The target is an archaeal protein of the UPF0147 family: MRMEVEEVIDALNELGEDSSVPKNVKRKISEMINNLKSDKDLSLKVNKSLSDLDDISNDVNIPTFVRTQIWGVASMLEKLE

The starting binder is a nanobody (VHH): EVQLVESGGGLVQPGGSLRLSCAASGVTLEVAAAGWFRQAPGKGREFVATHRSYKGRVRTNYADSVKGRFTISRDNAGNSVYLQMNSLRAEDTAVYYCLFIFFLGADSLSLVDYWGQGTQVTVSS

Co-folded model of the target and the binder:
């Protein structure tokens, strides 16, 4: 694995620290970070995180920049698989 | 120098169709995602459609207001994204902006995004 899960965690941390990100999205981000840090198999962690991002993407009211960041993180995760 | 060139906007009657194109040039970076946003007068910029693909897997998403009428696609060989807009309505009148998000290098997950300058779509009888 040359692409590191830590790069994805860094991107999620930056997104979760932004004050304009809704609290429910921040909570989901924290859960994703904890999952990515766990001892589980990489494929399981990536697929769970992609599912979580799909759930966030179904929220029609998230701000534009949050949606674009979610797209970016999803693409990073897919590159890890 | 990276340039996004949008085309295909214009004036069309309600019920008509337009196809928007956006070509990214001056870049050899891998595309992470591409999409379209729009901004009507006096409103904020709103999401329209997104396209992501990796190793043959394609994922698209649409705003509810355009589902079933708009289709996003991307060419396989180039850095072009398209928006087919059918059954156009007055409320679709807006400046449409394309967005490309690139990976910032072959060995990096870092991202960079570029926005087009916008193309006007006007739906009026």
């Amino acid at each position: 694995m040359r692409m590191e899960v830590e790069e994805v965690i860094d991107a999620l941390n930056e997104l979760g620290e932004d004050s304009s990100v809704p609290k429910n999205v921040k909570r989901k981000i924290s859960e994703m970070i904890n999952n990515l840090k766990s001892d589980k198999d990489l494929s399981l962690k990536v697929n769970k995180s992609l599912s979580d991002l799909d759930d966030i993407s179904n929220d029609v009211n998230i701000p534009t920049f949050v949606r674009t960041q979610i797209w970016g993180v999803a693409s990073m995760l897919e590159k890890l698989e | 120098e990276v340039q996004l060139v949008e085309s295909g906007g214009g004036l069309v009657q309600p019920g008509g169709s337009l196809r928007l194109s956006c070509a990214a040039s001056g870049v050899t970076l891998e595309v992470a995602a591409a999409g379209w946003f729009r901004q009507a007068p006096g409103k904020g910029r709103e999401f329209v459609a997104t396209h992501r693909s990796y190793k043959g897997r394609v994922r698209t998403n649409y705003a509810d207001s355009v589902k079933g009428r708009f289709t996003i696609s991307r060419d396989n060989a180039g850095n072009s994204v398209y928006l087919q807009m059918n059954s156009l309505r007055a409320e679709d009148t807006a400046v449409y902006y394309c967005l490309f998000i690139f990976f910032l290098g072959a060995d990096s997950l870092s991202l960079v995004d570029y926005w087009g300058q916008g193309t006007q779509v006007t739906v009026s009888s």

The site is largely helical, running from the target's Thr64 to Glu81. It offers the broad ring of Trp71, a shallow stretch at Gly72 and Ser75, the nonpolar Met76, and a charged end formed by Glu78, Lys79 and Glu81. The nanobody meets it with all three CDR loops and part of its framework. Residues are numbered sequentially along each chain.

All structures and outcomes here are computed predictions, with no measurement behind them. Each step makes changes to the incumbent, the best design so far.

## Step 1: Positions 103 and 111

F103W+L111S presumably makes the binder inferior to the incumbent in predicted binding. In CDR3, Phe103 rests on the target's Ser75, Met76 and Lys79, and Leu111 covers its Gly72 and Met76. The variant cannot be placed reliably. A bulkier ring and a small polar side chain may each disturb this nonpolar cover.

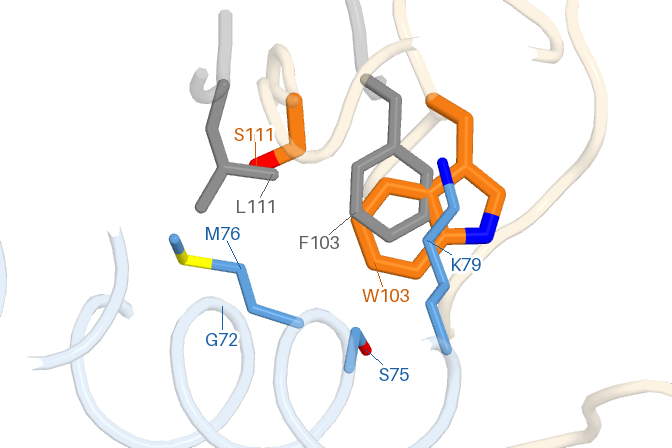
F103W+L111S beside the target's Gly72, Ser75, Met76 and Lys79, with old side chains gray, new ones orange and target residues blue. Dashes in these pictures mark polar contacts in a single prediction; the description keeps to bonds found in a majority of the models.

## Step 2: Position 59

Benchmarked against the incumbent, R59G ranks lower for predicted binding. Arg59 in CDR2 forms a salt bridge with the target's Glu78, and the glycine variant has no dependable pose. Since the change stands alone, the arginine appears to matter, probably through that charge pairing.

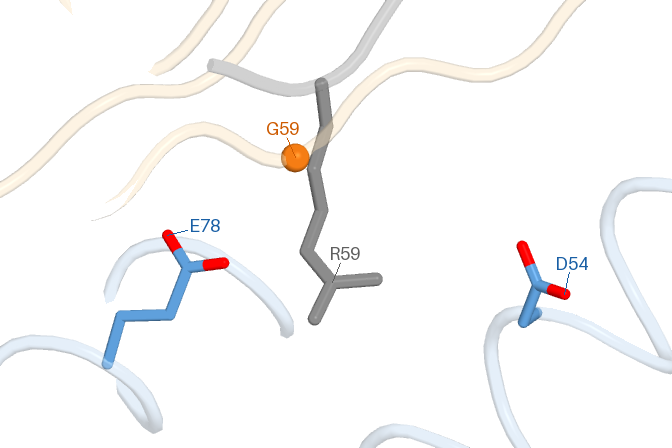
R59G with the target's Asp54 and Glu78.

## Step 3: Positions 50 and 103

T50L+F103V is predicted to give a far worse binder. Thr50 in CDR2 lies against the target's Trp71, where leucine may be too large, while valine has much less reach toward Met76 and Lys79 than Phe103. Both explanations are tentative, as the variant's position is uncertain.

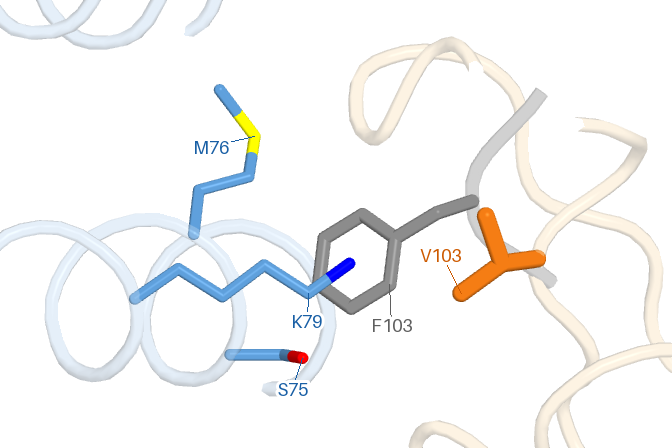
F103V with the target's Ser75, Met76 and Lys79.

## Step 4: Positions 29, 54 and 104

In silico, L29R+Y54N+L104P should raise affinity greatly, and the variant becomes the incumbent. Neither residue at 29 holds a lasting contact. Asn54 in CDR2 keeps the tyrosine's contact with the target's Glu78 but gives up Lys79. Pro104 in CDR3 settles on the target's Met76, which Leu104 did not engage.

Elsewhere, the binder's Lys55 gains a hydrogen bond to the target's Glu81 backbone and Ser110 gains one to Glu14, while Leu109 leaves the target. Proline restricts the backbone and may reshape CDR3, although this step cannot apportion credit.

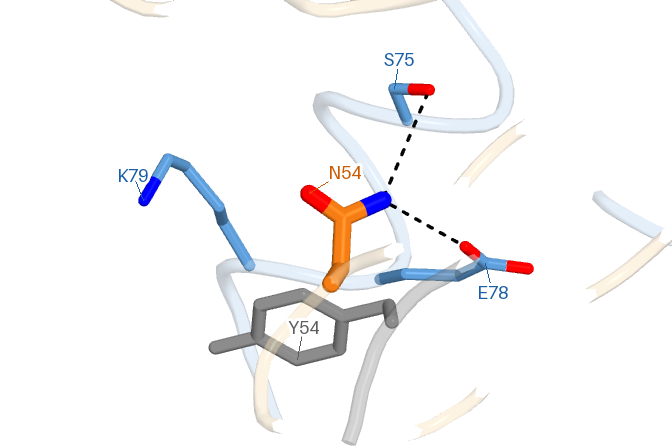
Y54N with the target's Ser75, Glu78 and Lys79.

## Step 5: Positions 54, 111 and 113

For binding the target, N54H+L111S+D113Q is expected to leave the binder inferior to the incumbent. His54 adds contact with the target's Lys79, and Gln113 in CDR3 hydrogen-bonds to Thr68, which Asp113 only grazed. Ser111, however, loses Met76 and merely brushes Gln69 and Gly72. The lost leucine packing plausibly outweighs the gains.

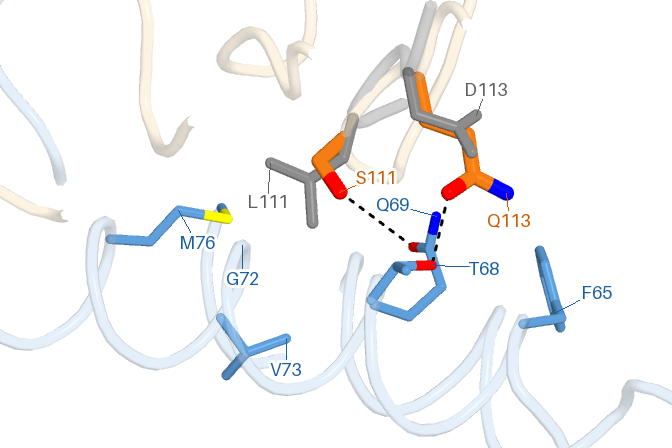
L111S+D113Q with the target's Phe65, Thr68, Gln69, Gly72, Val73 and Met76.

## Step 6: Position 110

S110K ranks about level with the incumbent for predicted binding and is not kept. The serine's hydrogen bond to the target's Glu14 gives way to packing and a salt bridge with the same residue. The charge pair may only repay the cost of desolvating and ordering a flexible lysine.

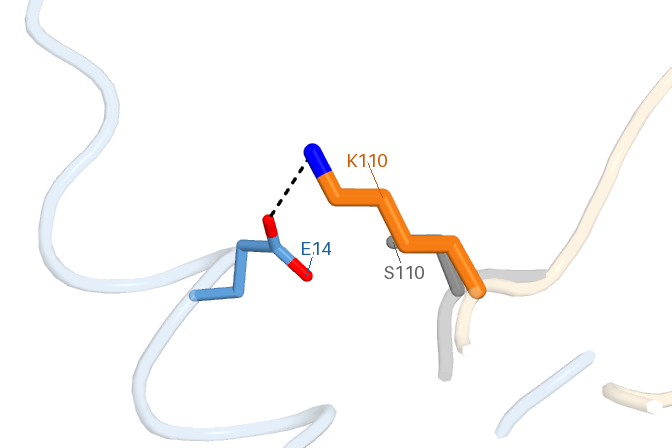
S110K with the target's Glu14.

## Step 7: Positions 54, 103 and 104

N54Y+F103W+P104L is probably a far worse binder, by prediction. It restores two starting residues and enlarges the ring at 103, affecting the contacts with the target's Ser75, Met76, Glu78 and Lys79 all at once. No trustworthy pose emerges to show which change does the harm.

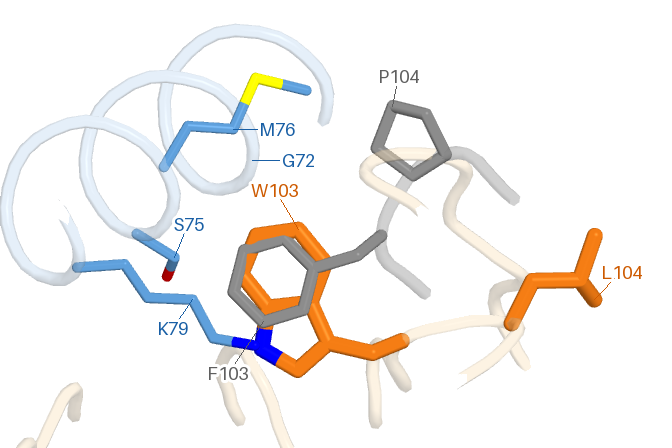
F103W+P104L with the target's Gly72, Ser75, Met76 and Lys79.

## Step 8: Positions 57 and 104

In silico, R57K+P104L should lower affinity. Neither arginine nor lysine at 57 engages the target steadily here. Leu104 loses the proline's contact with the target's Met76, and the binder's Ser110 releases Glu14. Arg59 gains a salt bridge to the target's Glu81 and Leu109 returns to Glu7, apparently without compensating. The proline's removal is the likelier cause.

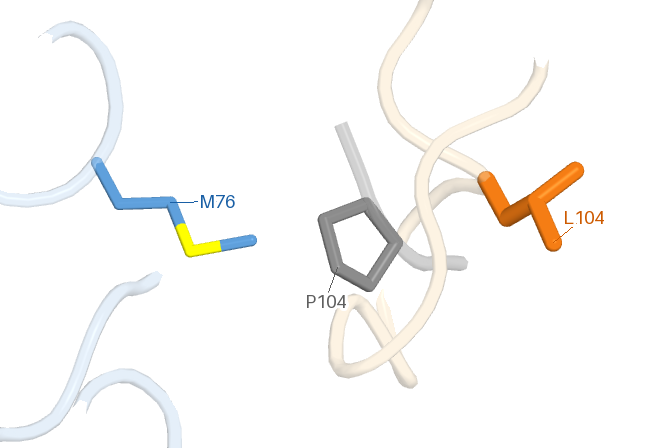
P104L with the target's Met76.

## Step 9: Positions 35 and 54

G35R+N54D presumably makes the binder far inferior to the incumbent in computed binding. Gly35 in CDR1 just reaches the target's Trp71 and may leave no room for arginine. Asp54 would put a negative charge beside the target's Glu78, where asparagine is neutral. Crowding and repulsion are both plausible, but the pose is too uncertain to confirm either.

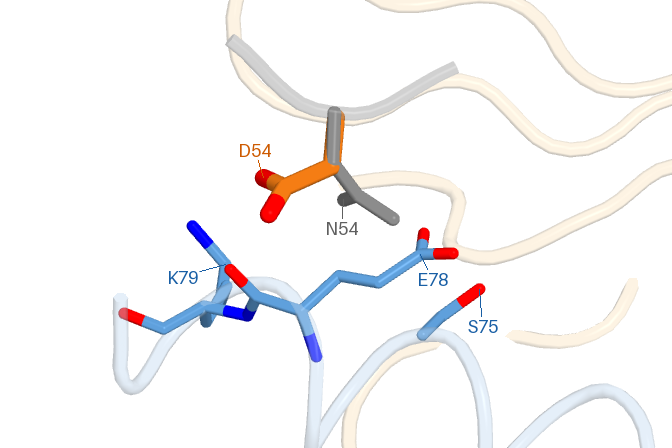
N54D with the target's Ser75, Glu78 and Lys79, the variant laid onto the earlier design's pose.

## Step 10: Positions 30, 101 and 103

Against the incumbent, E30V+I101L+F103I ranks far lower for predicted binding. Val30 in CDR1 cannot replace the glutamate's salt bridge to the target's Lys79. Leu101 in CDR3 moves to Gly72, abandoning the isoleucine's packing on Thr68 and Trp71. Ile103 keeps Met76 and Lys79 and reaches Met3, but loses Ser75. A new hydrogen bond from the binder's Asn54 to Lys79 seems a poor return for these losses.

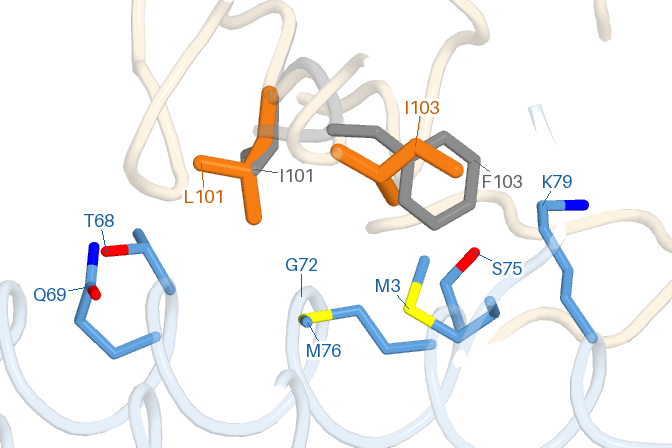
F103I+I101L with the target's Met3, Thr68, Gln69, Gly72, Ser75, Met76 and Lys79.

## Step 11: Positions 33, 99 and 101

A33Q+L99N+I101L is expected to be a worse binder. Gln33 in CDR1 leans on the target's Trp71, which alanine hardly reached. Yet Asn99 and Leu101 make only glancing contacts where Leu99 and Ile101 sat against Thr68 and Trp71. The framework's Phe37 also loses the target's Arg67 and Trp71, although Asn61 picks up the latter. The nonpolar core of the interface seems to loosen.

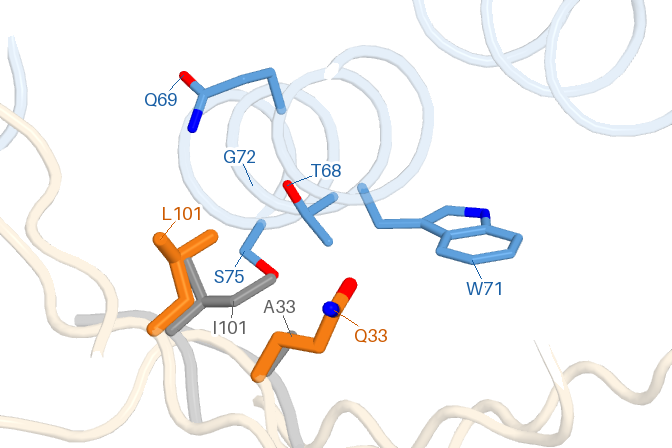
I101L+A33Q with the target's Thr68, Gln69, Trp71, Gly72 and Ser75.

## Step 12: Positions 106 and 113

In silico, A106P+D113N should raise affinity, and both changes pass into the incumbent. Position 106 has no persistent contact before or after, though proline may stiffen CDR3. Asn113 hydrogen-bonds to the target's Thr68, and its neutral amide is probably easier to bury than aspartate. The binder's Arg45 backbone bonds to the target's Thr64 and Phe103 reaches Met1, while Lys55 loses its bond to Glu81. Either change could account for the improvement.

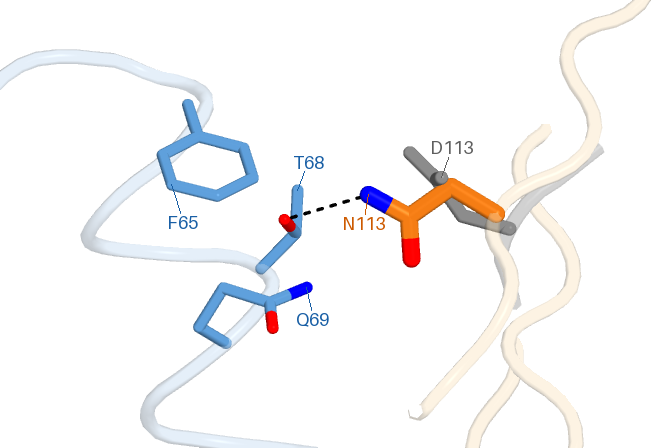
D113N with the target's Phe65, Thr68 and Gln69.

## Step 13: Positions 33, 54 and 111

A33T+N54Q+L111R is predicted to make the binder far inferior to the incumbent. Thr33 adds hydrogen bonds to the target's Ser75 and Trp71 backbone, and Arg111 bonds to Gln69 while still covering Gly72 and Met76. Gln54 loses the bond that Asn54 now makes to the target's Glu78 backbone, and Phe103 leaves Met1. These contacts do not readily explain so large a decline, though burying arginine's charge may be costly.

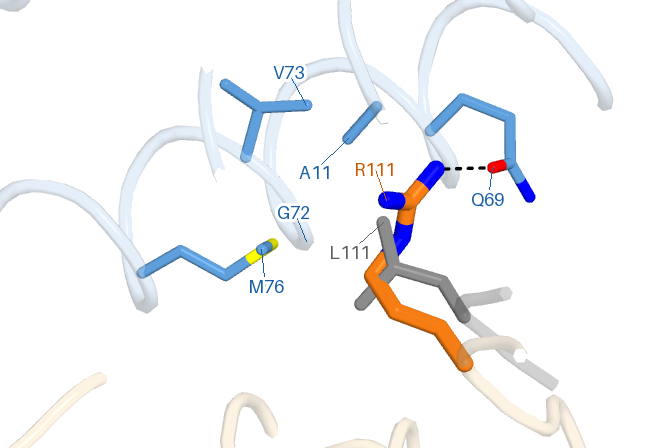
L111R with the target's Ala11, Gln69, Gly72, Val73 and Met76.

## Step 14: Position 104

Benchmarked against the incumbent, P104L ranks far lower for predicted binding. Leucine again fails to hold the target's Met76. The binder's Phe103 loses Met1 and Met3, and Arg52 loses Trp71, while Leu109 returns to Glu7 and Met76 and Lys55 regains Glu81. This single change isolates the value of Pro104, and the spread of effects suggests that it sets the loop's shape as well as making a contact.

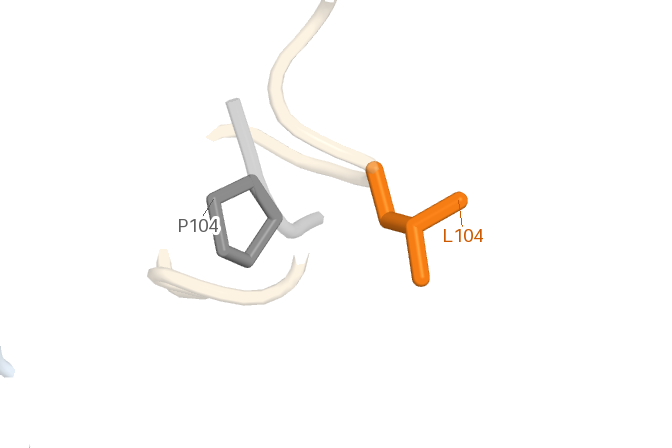
P104L, with the old binder laid onto the new pose and no target residue near enough to draw.

## Step 15: Positions 101, 104 and 113

I101V+P104S+N113I is expected to give a far worse binder. The shorter Val101 only skims the target's Thr68 and Gly72, Ser104 loses Met76, and Ile113 cannot hydrogen-bond to Thr68. The framework's Trp115 also leaves Thr68, while Ala33 gains Trp71. Losing the proline could explain much, and the weakened hold on Thr68 may add to it.

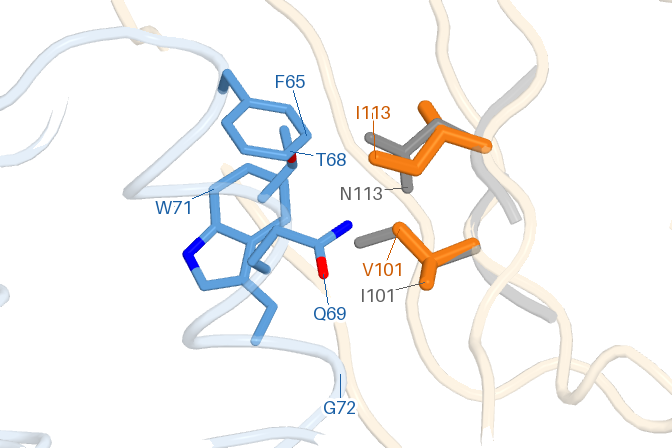
N113I+I101V with the target's Phe65, Thr68, Gln69, Trp71 and Gly72.

## Step 16: Position 33

In silico, A33V should raise affinity, and the variant takes over as incumbent. Alanine is at the edge of contact with the target's Trp71 and Ser75, whereas valine sits against the Trp71 ring. The binder's Arg52 gains contact with Ser75, and Asn54 trades its bond to the Glu78 backbone for bonds to Ser75. Valine probably fills a small gap without burying a polar group. Glutamine and threonine also reached Trp71, but other changes obscured their effects.

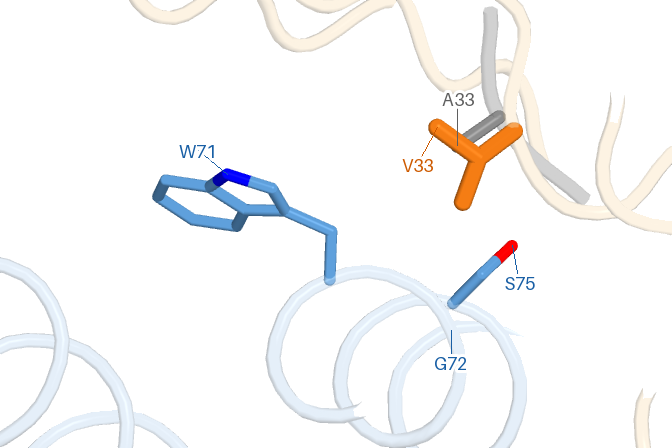
A33V with the target's Trp71, Gly72 and Ser75.

## Step 17: Positions 54, 101 and 103

N54Y+I101M+F103W presumably leaves the binder far inferior to the incumbent in predicted binding. Tyr54 loses the hydrogen bonds to the target's Ser75, Met101 exchanges Thr68 for Trp71, and Trp103 loses Met1, Met3 and Met76. The binder shifts, so that Arg52 pairs with the target's Asp54, while Glu30 parts from Lys79 and the Ala32 backbone from Ser75. The larger side chains may not fit the previous arrangement.

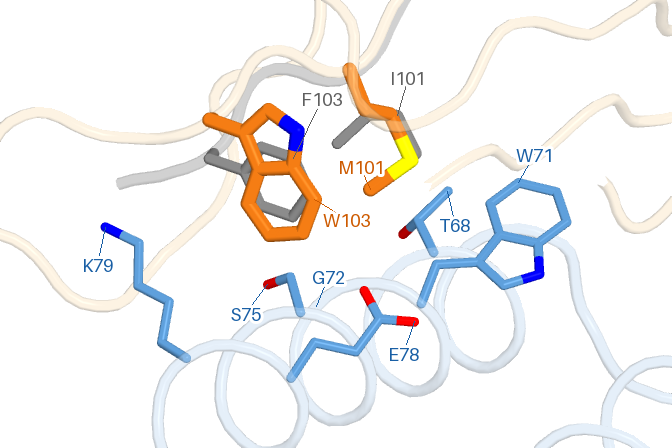
F103W+I101M with the target's Thr68, Trp71, Gly72, Ser75, Glu78 and Lys79, the old binder laid onto the new pose.

## What the target asks of a binder

The best design is that of step 16, carrying L29R+A33V+Y54N+L104P+A106P+D113N. It is predicted to bind far better than the starting nanobody, and its interface is modelled with confidence.

Its sequence is: EVQLVESGGGLVQPGGSLRLSCAASGVTREVAVAGWFRQAPGKGREFVATHRSNKGRVRTNYADSVKGRFTISRDNAGNSVYLQMNSLRAEDTAVYYCLFIFFPGPDSLSLVNYWGQGTQVTVSS

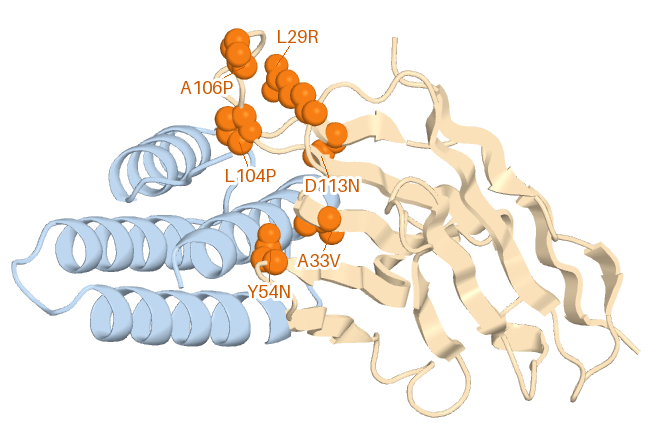
The whole final complex, with the target pale blue, the binder pale orange and side chains that differ from the start as orange spheres.

The predictions favor closely fitted nonpolar cover along the target's helix. The binder's Val33, Phe47 and Thr50 surround Trp71; Phe37, Leu99, Ile101 and Trp115 meet Thr68; and Phe103, Pro104 and Leu111 enclose Met76. Around this core they favor compact neutral amides, with Asn54 bonding to the target's Ser75 and Asn113 to Thr68 and Gln69. The charged end is matched by Arg52 and Arg59 against the target's Glu78, and Glu30 against Lys79. At 110, serine and lysine serve about equally.

Single changes give the firmest support to proline at 104, valine at 33 and arginine at 59. The other preferences rest on combined changes or modelled contacts alone. With that reservation, the predictions argue against replacing Ile101 or Phe103 even with similar hydrophobes, against polar residues at 99 or 111, against bulk at 35 or 50, and against a larger or acidic residue at 54. An added hydrogen bond or salt bridge does not by itself promise better predicted binding.